# Mutating a minibinder against a nuclear transport factor 2 family protein

The target was a nuclear transport factor 2 family protein from Burkholderiales.

Target sequence: MNESPTSTAMEPSAFLEPLAVYLEAFAEHDAARRGELLTRCLTADAEIWGPKRVFAGYAAISEKIAGFHKNWPECRLVLASGVNTFGNVARFAKAIVNEEGSVVASGQSVLELAPDGRISRVIPFWEALPPIPLLWPQHLAVPSSRETPNAA

Starting minibinder: MSEEELIRRIAEVLGISEEQARRILELLAEGESLAEIIEDDNLFEFMSSEIRARYYYLTRYGRLSRREAARIVAEYVERRLRRRR

Folding the sequences together gives this model.
Amino acid sequence: MNESPTSTAMEPSAFLEPLAVYLEAFAEHDAARRGELLTRCLTADAEIWGPKRVFAGYAAISEKIAGFHKNWPECRLVLASGVNTFGNVARFAKAIVNEEGSVVASGQSVLELAPDGRISRVIPFWEALPPIPLLWPQHLAVPSSRETPNAA
Amino acid sequence: MSEEELIRRIAEVLGISEEQARRILELLAEGESLAEIIEDDNLFEFMSSEIRARYYYLTRYGRLSRREAARIVAEYVERRLRRRR
Repeated sequence: MNESPTSTAMEPSAFLEPLAVYLEAFAEHDAARRGELLTRCLTADAEIWGPKRVFAGYAAISEKIAGFHKNWPECRLVLASGVNTFGNVARFAKAIVNEEGSVVASGQSVLELAPDGRISRVIPFWEALPPIPLLWPQHLAVPSSRETPNAA
Repeated sequence: MSEEELIRRIAEVLGISEEQARRILELLAEGESLAEIIEDDNLFEFMSSEIRARYYYLTRYGRLSRREAARIVAEYVERRLRRRR
């Protein structure tokens, strides 16, 4: 702990370093080497959230990565942006690319760091944001761009 | 329907890319069922919020097992794939 409370925000490199190791672990097909990489970048109780369940801990996360390789054996998870950060939280864009370098899927993730600098939580999103629901109140939505924007 | 049309239709119904849909078609050709595909966490996570919500409703409120929910969602997907529109 260094100084004023307002300086507790982590620099982008504090997120990028463990994120790089995490992406290397995601690329690693050998379970033993993948496990070693995961212990370097994740806390022991780290979570990856999924739509059906949370994958918690090194074994469950390693098994999830193995499932990724089974389904997409020649693809890689890669970074598609830098990080937006505040406190111990970051968000960033990501992609799955195939062997030719073409993008197979795109998304974003939210990532949390523990005090020791390792990742404690990853909340991934893959789906493009859907349109505002049809019955959503118009006064609570961004104005339609049907016409030239009206002056306020 | 041509293979390309089927791929586009799979992508549309599941809300995934055409390359992902091609991979799903390959898995089906290798003998996996749509229910097994819905049950796979590493395929399901890319699917549309509509597909995921149908599965979630069955497991959370319908109290069905994951396997049973996947089977029902797969039947819905099959019906959507057979429709002309």

All structures and binding changes here were predicted by a computational model, not measured.

## Helix 4 and the target's tryptophans

The first variant put leucine in place of the binder's Ser17 and arginine in place of Glu45. Ser17 had hydrogen-bonded to the backbone of the target's Val104, while Glu45 lay against the target's Pro51 and Trp126 and formed a salt bridge with Lys64. With these mutations, the binder was predicted to hold the target far less firmly. No reliable complex emerged, and the starting sequence remained the working design. Lysine may have repelled the new arginine, but leucine's inability to form a side-chain hydrogen bond could also have mattered.

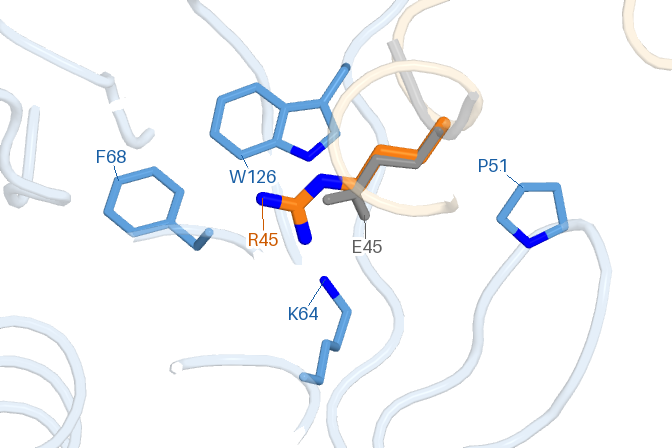
Arginine in place of Glu45, overlaid on the earlier pose near the target's Pro51, Lys64 and Trp126, with the old side chain gray, the new one orange and target residues blue. Throughout, dashed lines are the polar contacts of just the one model drawn; the text follows the consensus of the predictions, so the two can differ.

Next came valine in place of Leu43, which rested against the target's Asn71 and Trp72. The computed verdict was beneficial, and this became the working design. Valine kept both contacts, and the binder's Arg23 now reached the target's Pro73. The shorter side chain may have let the surfaces settle closer together.

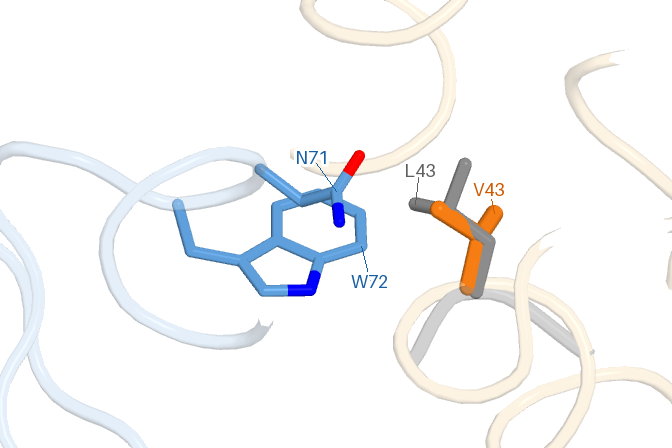
Valine in place of Leu43, beside the target's Asn71 and Trp72.

Alanine then went in place of both Phe44 and Phe46. The first ring had touched the target's Pro51 and Lys52, and the second its Trp72, Ile96, Ala105 and Trp126. In short, the prediction was much worse binding. The model could not place this binder with confidence. Removing the rings probably stripped away much of the buried nonpolar surface, though their separate contributions were unresolved.

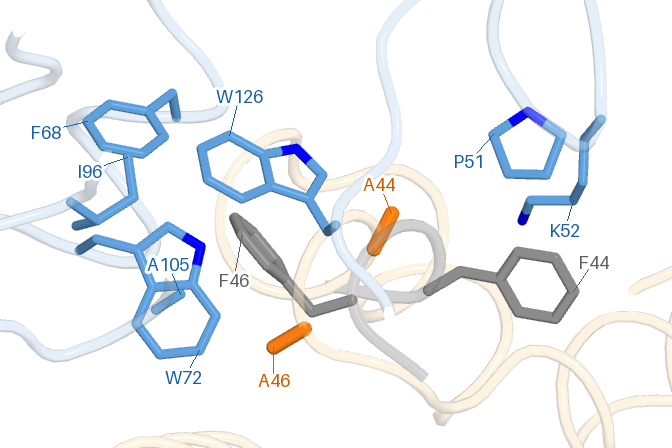
Alanine in place of Phe44 and Phe46, overlaid on the earlier pose near the target's Pro51, Lys52, Trp72, Ile96 and Trp126.

## The flanks around the target's Trp72 and Lys52

Another variant combined alanine in place of Gln20, which touched the target's Trp72 and Val104, with phenylalanine in place of Tyr56, which had no steady contact. The predicted effect on binding was positive, and both mutations joined the working design. Ala20 kept only Trp72, while Phe56 met the target's Pro51 and Lys52. The binder's Glu19 gained contact with the target's Ser102, and Asp41 lost its salt bridge to Lys52. Less polar side chains may have suited these surfaces, but neither mutation could be credited alone.

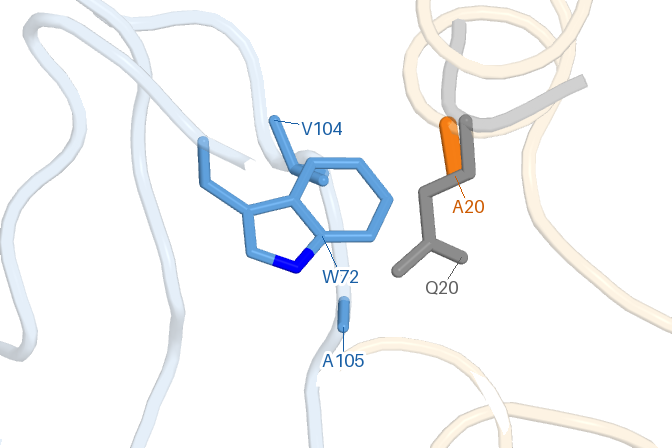
Alanine in place of Gln20, near the target's Trp72, Val104 and Ala105.

Methionine was tried in place of Leu27, which only grazed the target's Asn71. This variant's predicted binding paralleled that of the working design, so leucine stayed. Methionine made fuller contact with Asn71, but a nonpolar chain against a polar amide probably offered little.

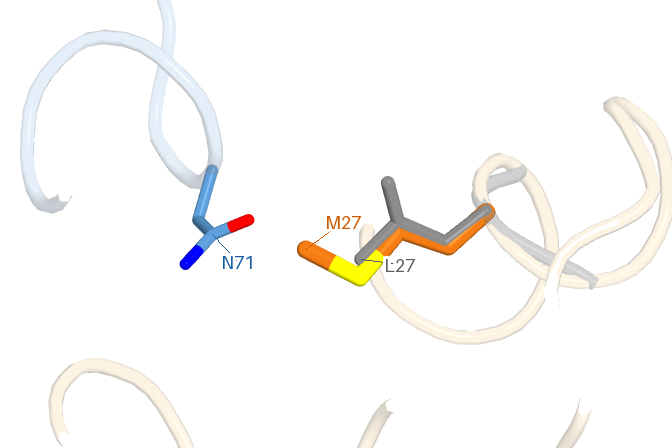
Methionine in place of Leu27, beside the target's Asn71.

Aspartate in place of Arg23 came with leucine in place of Phe44. Arg23 had hydrogen-bonded to the backbone of the target's Lys70 and Asn71 and lain along Trp72 and Pro73, while Phe44 covered the target's Pro51 and Lys52. In a word, the prediction was worse, and by a wide margin. No dependable binding arrangement was found. Aspartate lacks arginine's reach and cannot donate hydrogen bonds to backbone carbonyls, although losing the Phe44 ring may also have hurt.

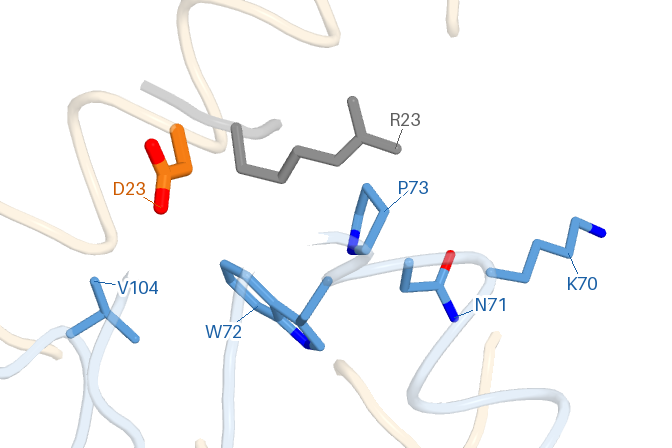
Aspartate in place of Arg23, near the target's Lys70, Asn71, Trp72 and Pro73.

The next variant carried phenylalanine in place of Glu39, whose backbone hydrogen-bonded to the target's Lys52, and arginine in place of Phe56, which touched the target's Pro51 and Lys52. The binder was predicted to hold the target about as firmly, and neither mutation was kept. Phe39 preserved the hydrogen bond, which needed no particular side chain. Arg56 made no lasting contact, suggesting that the ring there was dispensable unless the two mutations offset each other.

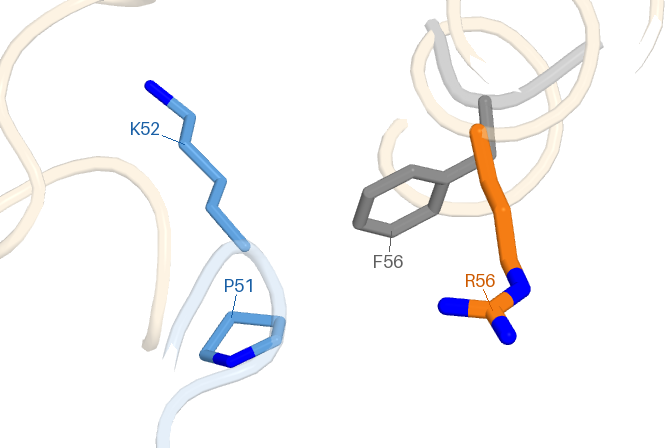
Arginine in place of Phe56, near the target's Pro51 and Lys52.

## The target's Lys64 helix and Pro51 loop

Tryptophan in place of Asn42 was paired with lysine in place of Phe56, the ring beside the target's Pro51 and Lys52. Asn42 had hydrogen-bonded to both the backbone and side chain of the target's Lys64, touched Gly67 and Phe68, and bonded through its own backbone to Trp72. The computed verdict was detrimental. Trp42 reached the target's Phe26, Phe68, Trp72 and Trp126, but kept only the hydrogen bond to the Lys64 backbone, and Lys56 merely brushed its neighbours. The binder's Arg23, Ile38 and Val43 also lost contacts, so the bulky ring may have displaced more than it contributed.

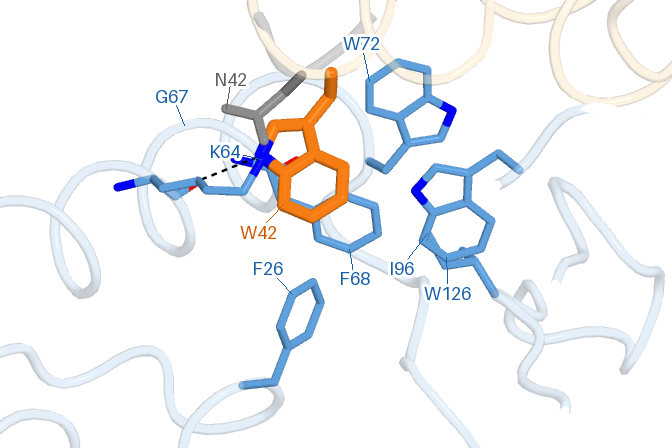
Tryptophan in place of Asn42, among the target's Phe26, Lys64, Phe68, Trp72 and Trp126.

Glutamine in place of that same Asn42 followed, together with tryptophan in place of Glu19, which hydrogen-bonded to the target's Asn98 and touched Ser102 and Val104. The short version was a prediction of far worse binding. Trp19 reached a nonpolar patch including the target's Phe68, Trp72, Cys75 and Ile96, while Gln42 touched Lys64 and Gly67 without any hydrogen bond. The binder's Ser17, Ala20 and Arg23 lost contacts too. The new packing apparently did not make up for the disrupted polar network.

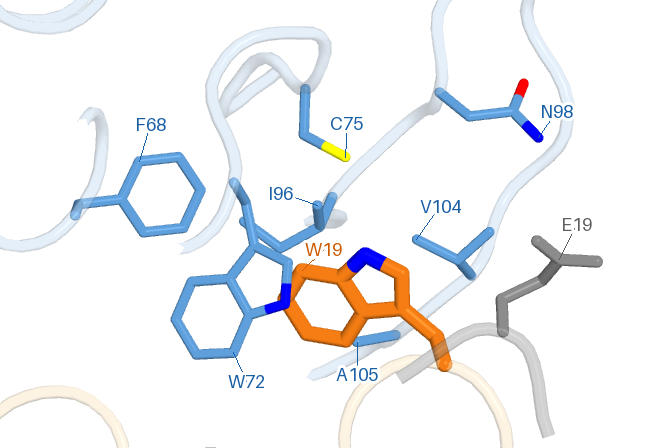
Tryptophan in place of Glu19, near the target's Phe68, Trp72, Ile96, Asn98 and Val104.

Valine in place of Phe56 altered only the side chain facing the target's Pro51 and Lys52. The predicted effect was neutral, and phenylalanine stayed. Valine scarcely reached Pro51, so the ring's contacts seemed to be worth little.

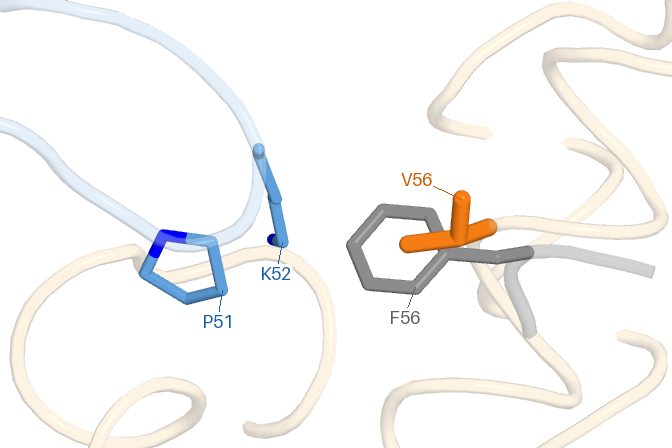
Valine in place of Phe56, near the target's Pro51 and Lys52.

Tyrosine then returned in place of Phe56 at the same site, alongside glutamine in place of Ser48, which lightly touched the target's Glu127. This variant was predicted to underperform the working design. Gln48 stayed marginal, and Tyr56 only skimmed Pro51. Because valine had given up similar contacts harmlessly, that loss did not explain the result. The added hydroxyl or the mutation at position 48 could have been responsible.

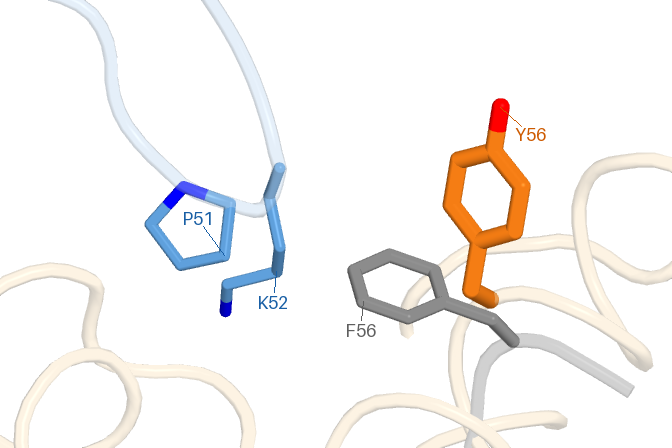
Tyrosine in place of Phe56, near the target's Pro51 and Lys52.

Arginine in place of Asn42 and glutamine in place of Glu45 changed two partners of the target's Lys64, one hydrogen-bonded and the other salt-bridged. The prediction could be summed up as much worse. The model found no convincing complex. Removing a negative charge and adding a positive one probably made the binder inhospitable to that lysine.

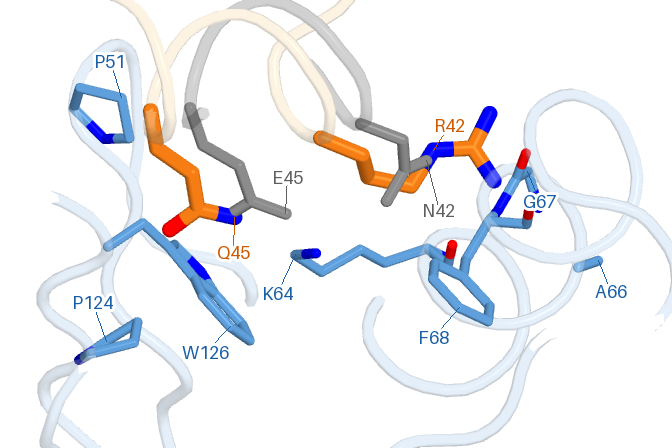
Arginine in place of Asn42 and glutamine in place of Glu45, overlaid on the earlier pose near the target's Lys64, Phe68 and Trp126.

Alanine went in place of Tyr55, which leaned on the target's Lys52. With this mutation, the binder was expected to hold the target less firmly. Ala55 made no steady contact, and the binder's Ile38 lost its backbone hydrogen bond to Lys52, although Asp41 regained its salt bridge. The tyrosine had probably both shielded and positioned the lysine's long chain.

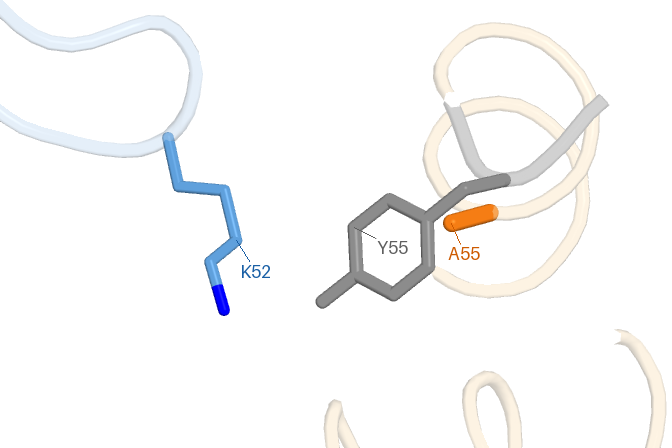
Alanine in place of Tyr55, beside the target's Lys52.

## Helix 2 and the surrounding surface

Phenylalanine was tried in place of Leu27, at the fringe of the target's Asn71. The model's verdict was detrimental. Like methionine, the ring made fuller contact with Asn71, so the contacts did not explain the difference. A rigid ring may have been harder to accommodate than a flexible chain.

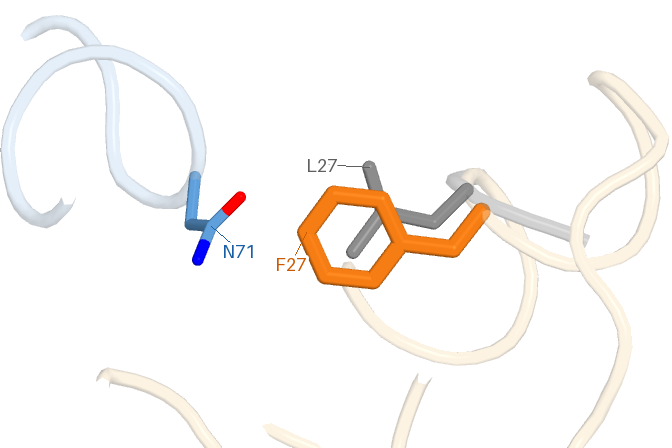
Phenylalanine in place of Leu27, beside the target's Asn71.

Alanine in place of that Leu27 was combined with glutamate in place of Ala20, which sat against the target's Trp72. In brief, much worse binding was predicted. Glu20 still touched Trp72, while Ala27 lost touch with the target. The binder's Asn42 and Val43 both lost their contacts with Trp72, despite new polar bonds from Asp41 and Glu45. A larger, charged residue may have disturbed the fit around the tryptophan, though shortening position 27 could have contributed.

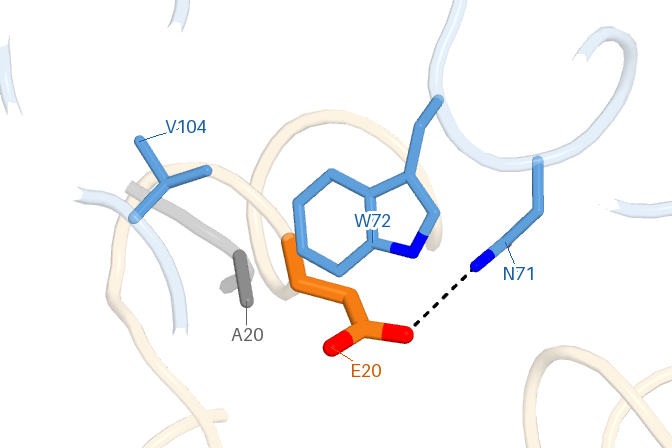
Glutamate in place of Ala20, near the target's Asn71, Trp72 and Val104.

Tyrosine in place of Phe46 came with glutamine in place of the binder's Arg52. Phe46 nestled among the target's Trp72, Ile96, Ala105 and Trp126, and Arg52 touched the target's Pro51. The computed effect was neutral, and the working design stood. Both new residues kept those contacts, suggesting that the pocket accepted a hydroxyl when the aromatic ring remained.

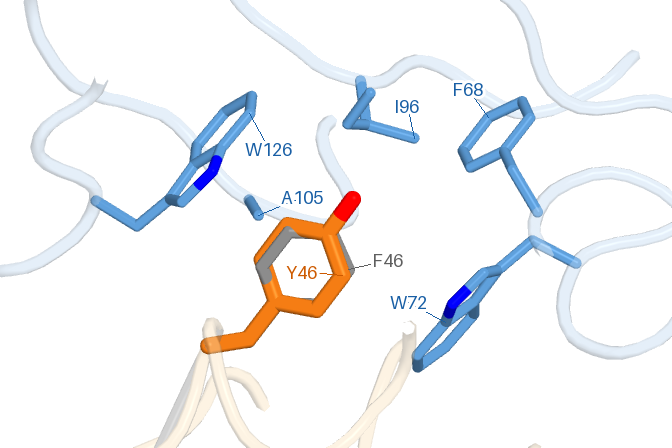
Tyrosine in place of Phe46, among the target's Phe68, Trp72, Ile96, Ala105 and Trp126.

Serine in place of Glu19 was paired with glutamate in place of Arg66. Glu19 had engaged the target's Asn98, Ser102 and Val104, while Arg66 grazed the target's Lys52 and, in the starting design, had sat near the like-charged Arg53. This variant was predicted to outperform the working design, and both mutations were kept. Ser19 touched only Val104. Glu66 formed a salt bridge with the target's Arg53, against which the binder's Asp41 now also rested. Turning repulsion into attraction was a plausible cause, though serine's share was unknown.

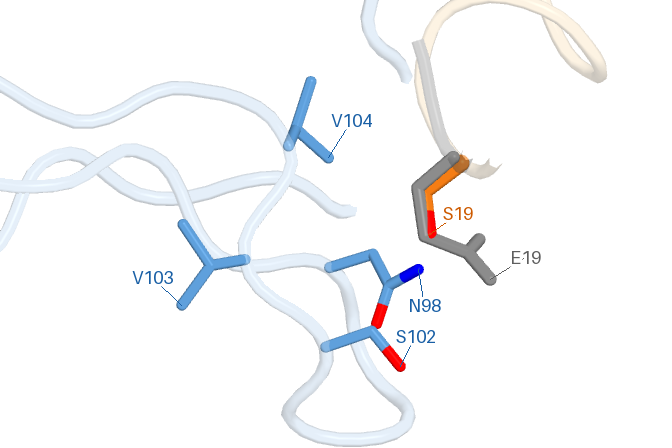
Serine in place of Glu19, near the target's Asn98, Ser102 and Val104.

## The whole interface

That variant was the best overall, with a confidently modelled interface and far better predicted binding than the start. It carried Ser19, Ala20, Val43, Phe56 and Glu66.

Final sequence: MSEEELIRRIAEVLGISESAARRILELLAEGESLAEIIEDDNVFEFMSSEIRARYFYLTRYGRLSEREAARIVAEYVERRLRRRR

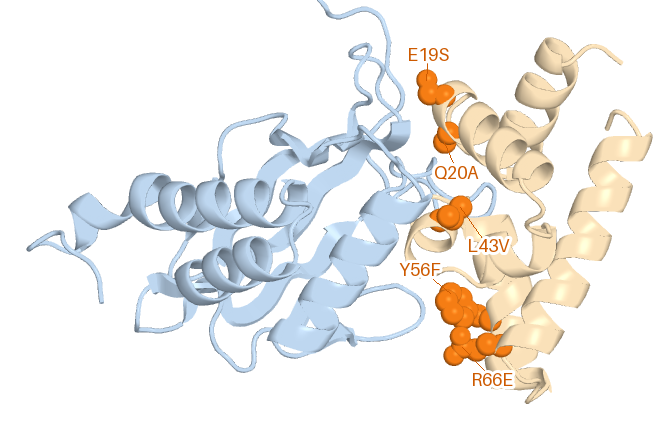
The final complex, with the target pale blue, the binder pale orange and side chains that differ from the start as orange spheres.

The predictions favored an interface centred on the binder's helix 4. They favored an aromatic ring at position 46 among the target's tryptophans, and Phe44 and Tyr55 against the target's Pro51–Lys52 loop. Polar support came from Asn42 and Glu45 at the target's Lys64, and from Arg23 at the backbone of the target's Lys70 and Asn71. Of these, only Tyr55 was tested alone.

Around the target's Trp72, the preferred designs had compact side chains, with valine at 43 and alanine at 20. They also had a small residue at 19 and acidic ones at 41 and 66, facing the target's Arg53. Position 56 accepted phenylalanine or valine, and position 27 leucine or methionine.

The predictions argued against positive charge beside the target's Lys64, removal of the central rings, and a ring at 27. They also disfavored variants with large side chains at 19, 20 or 42, where any added contacts came at the cost of established ones.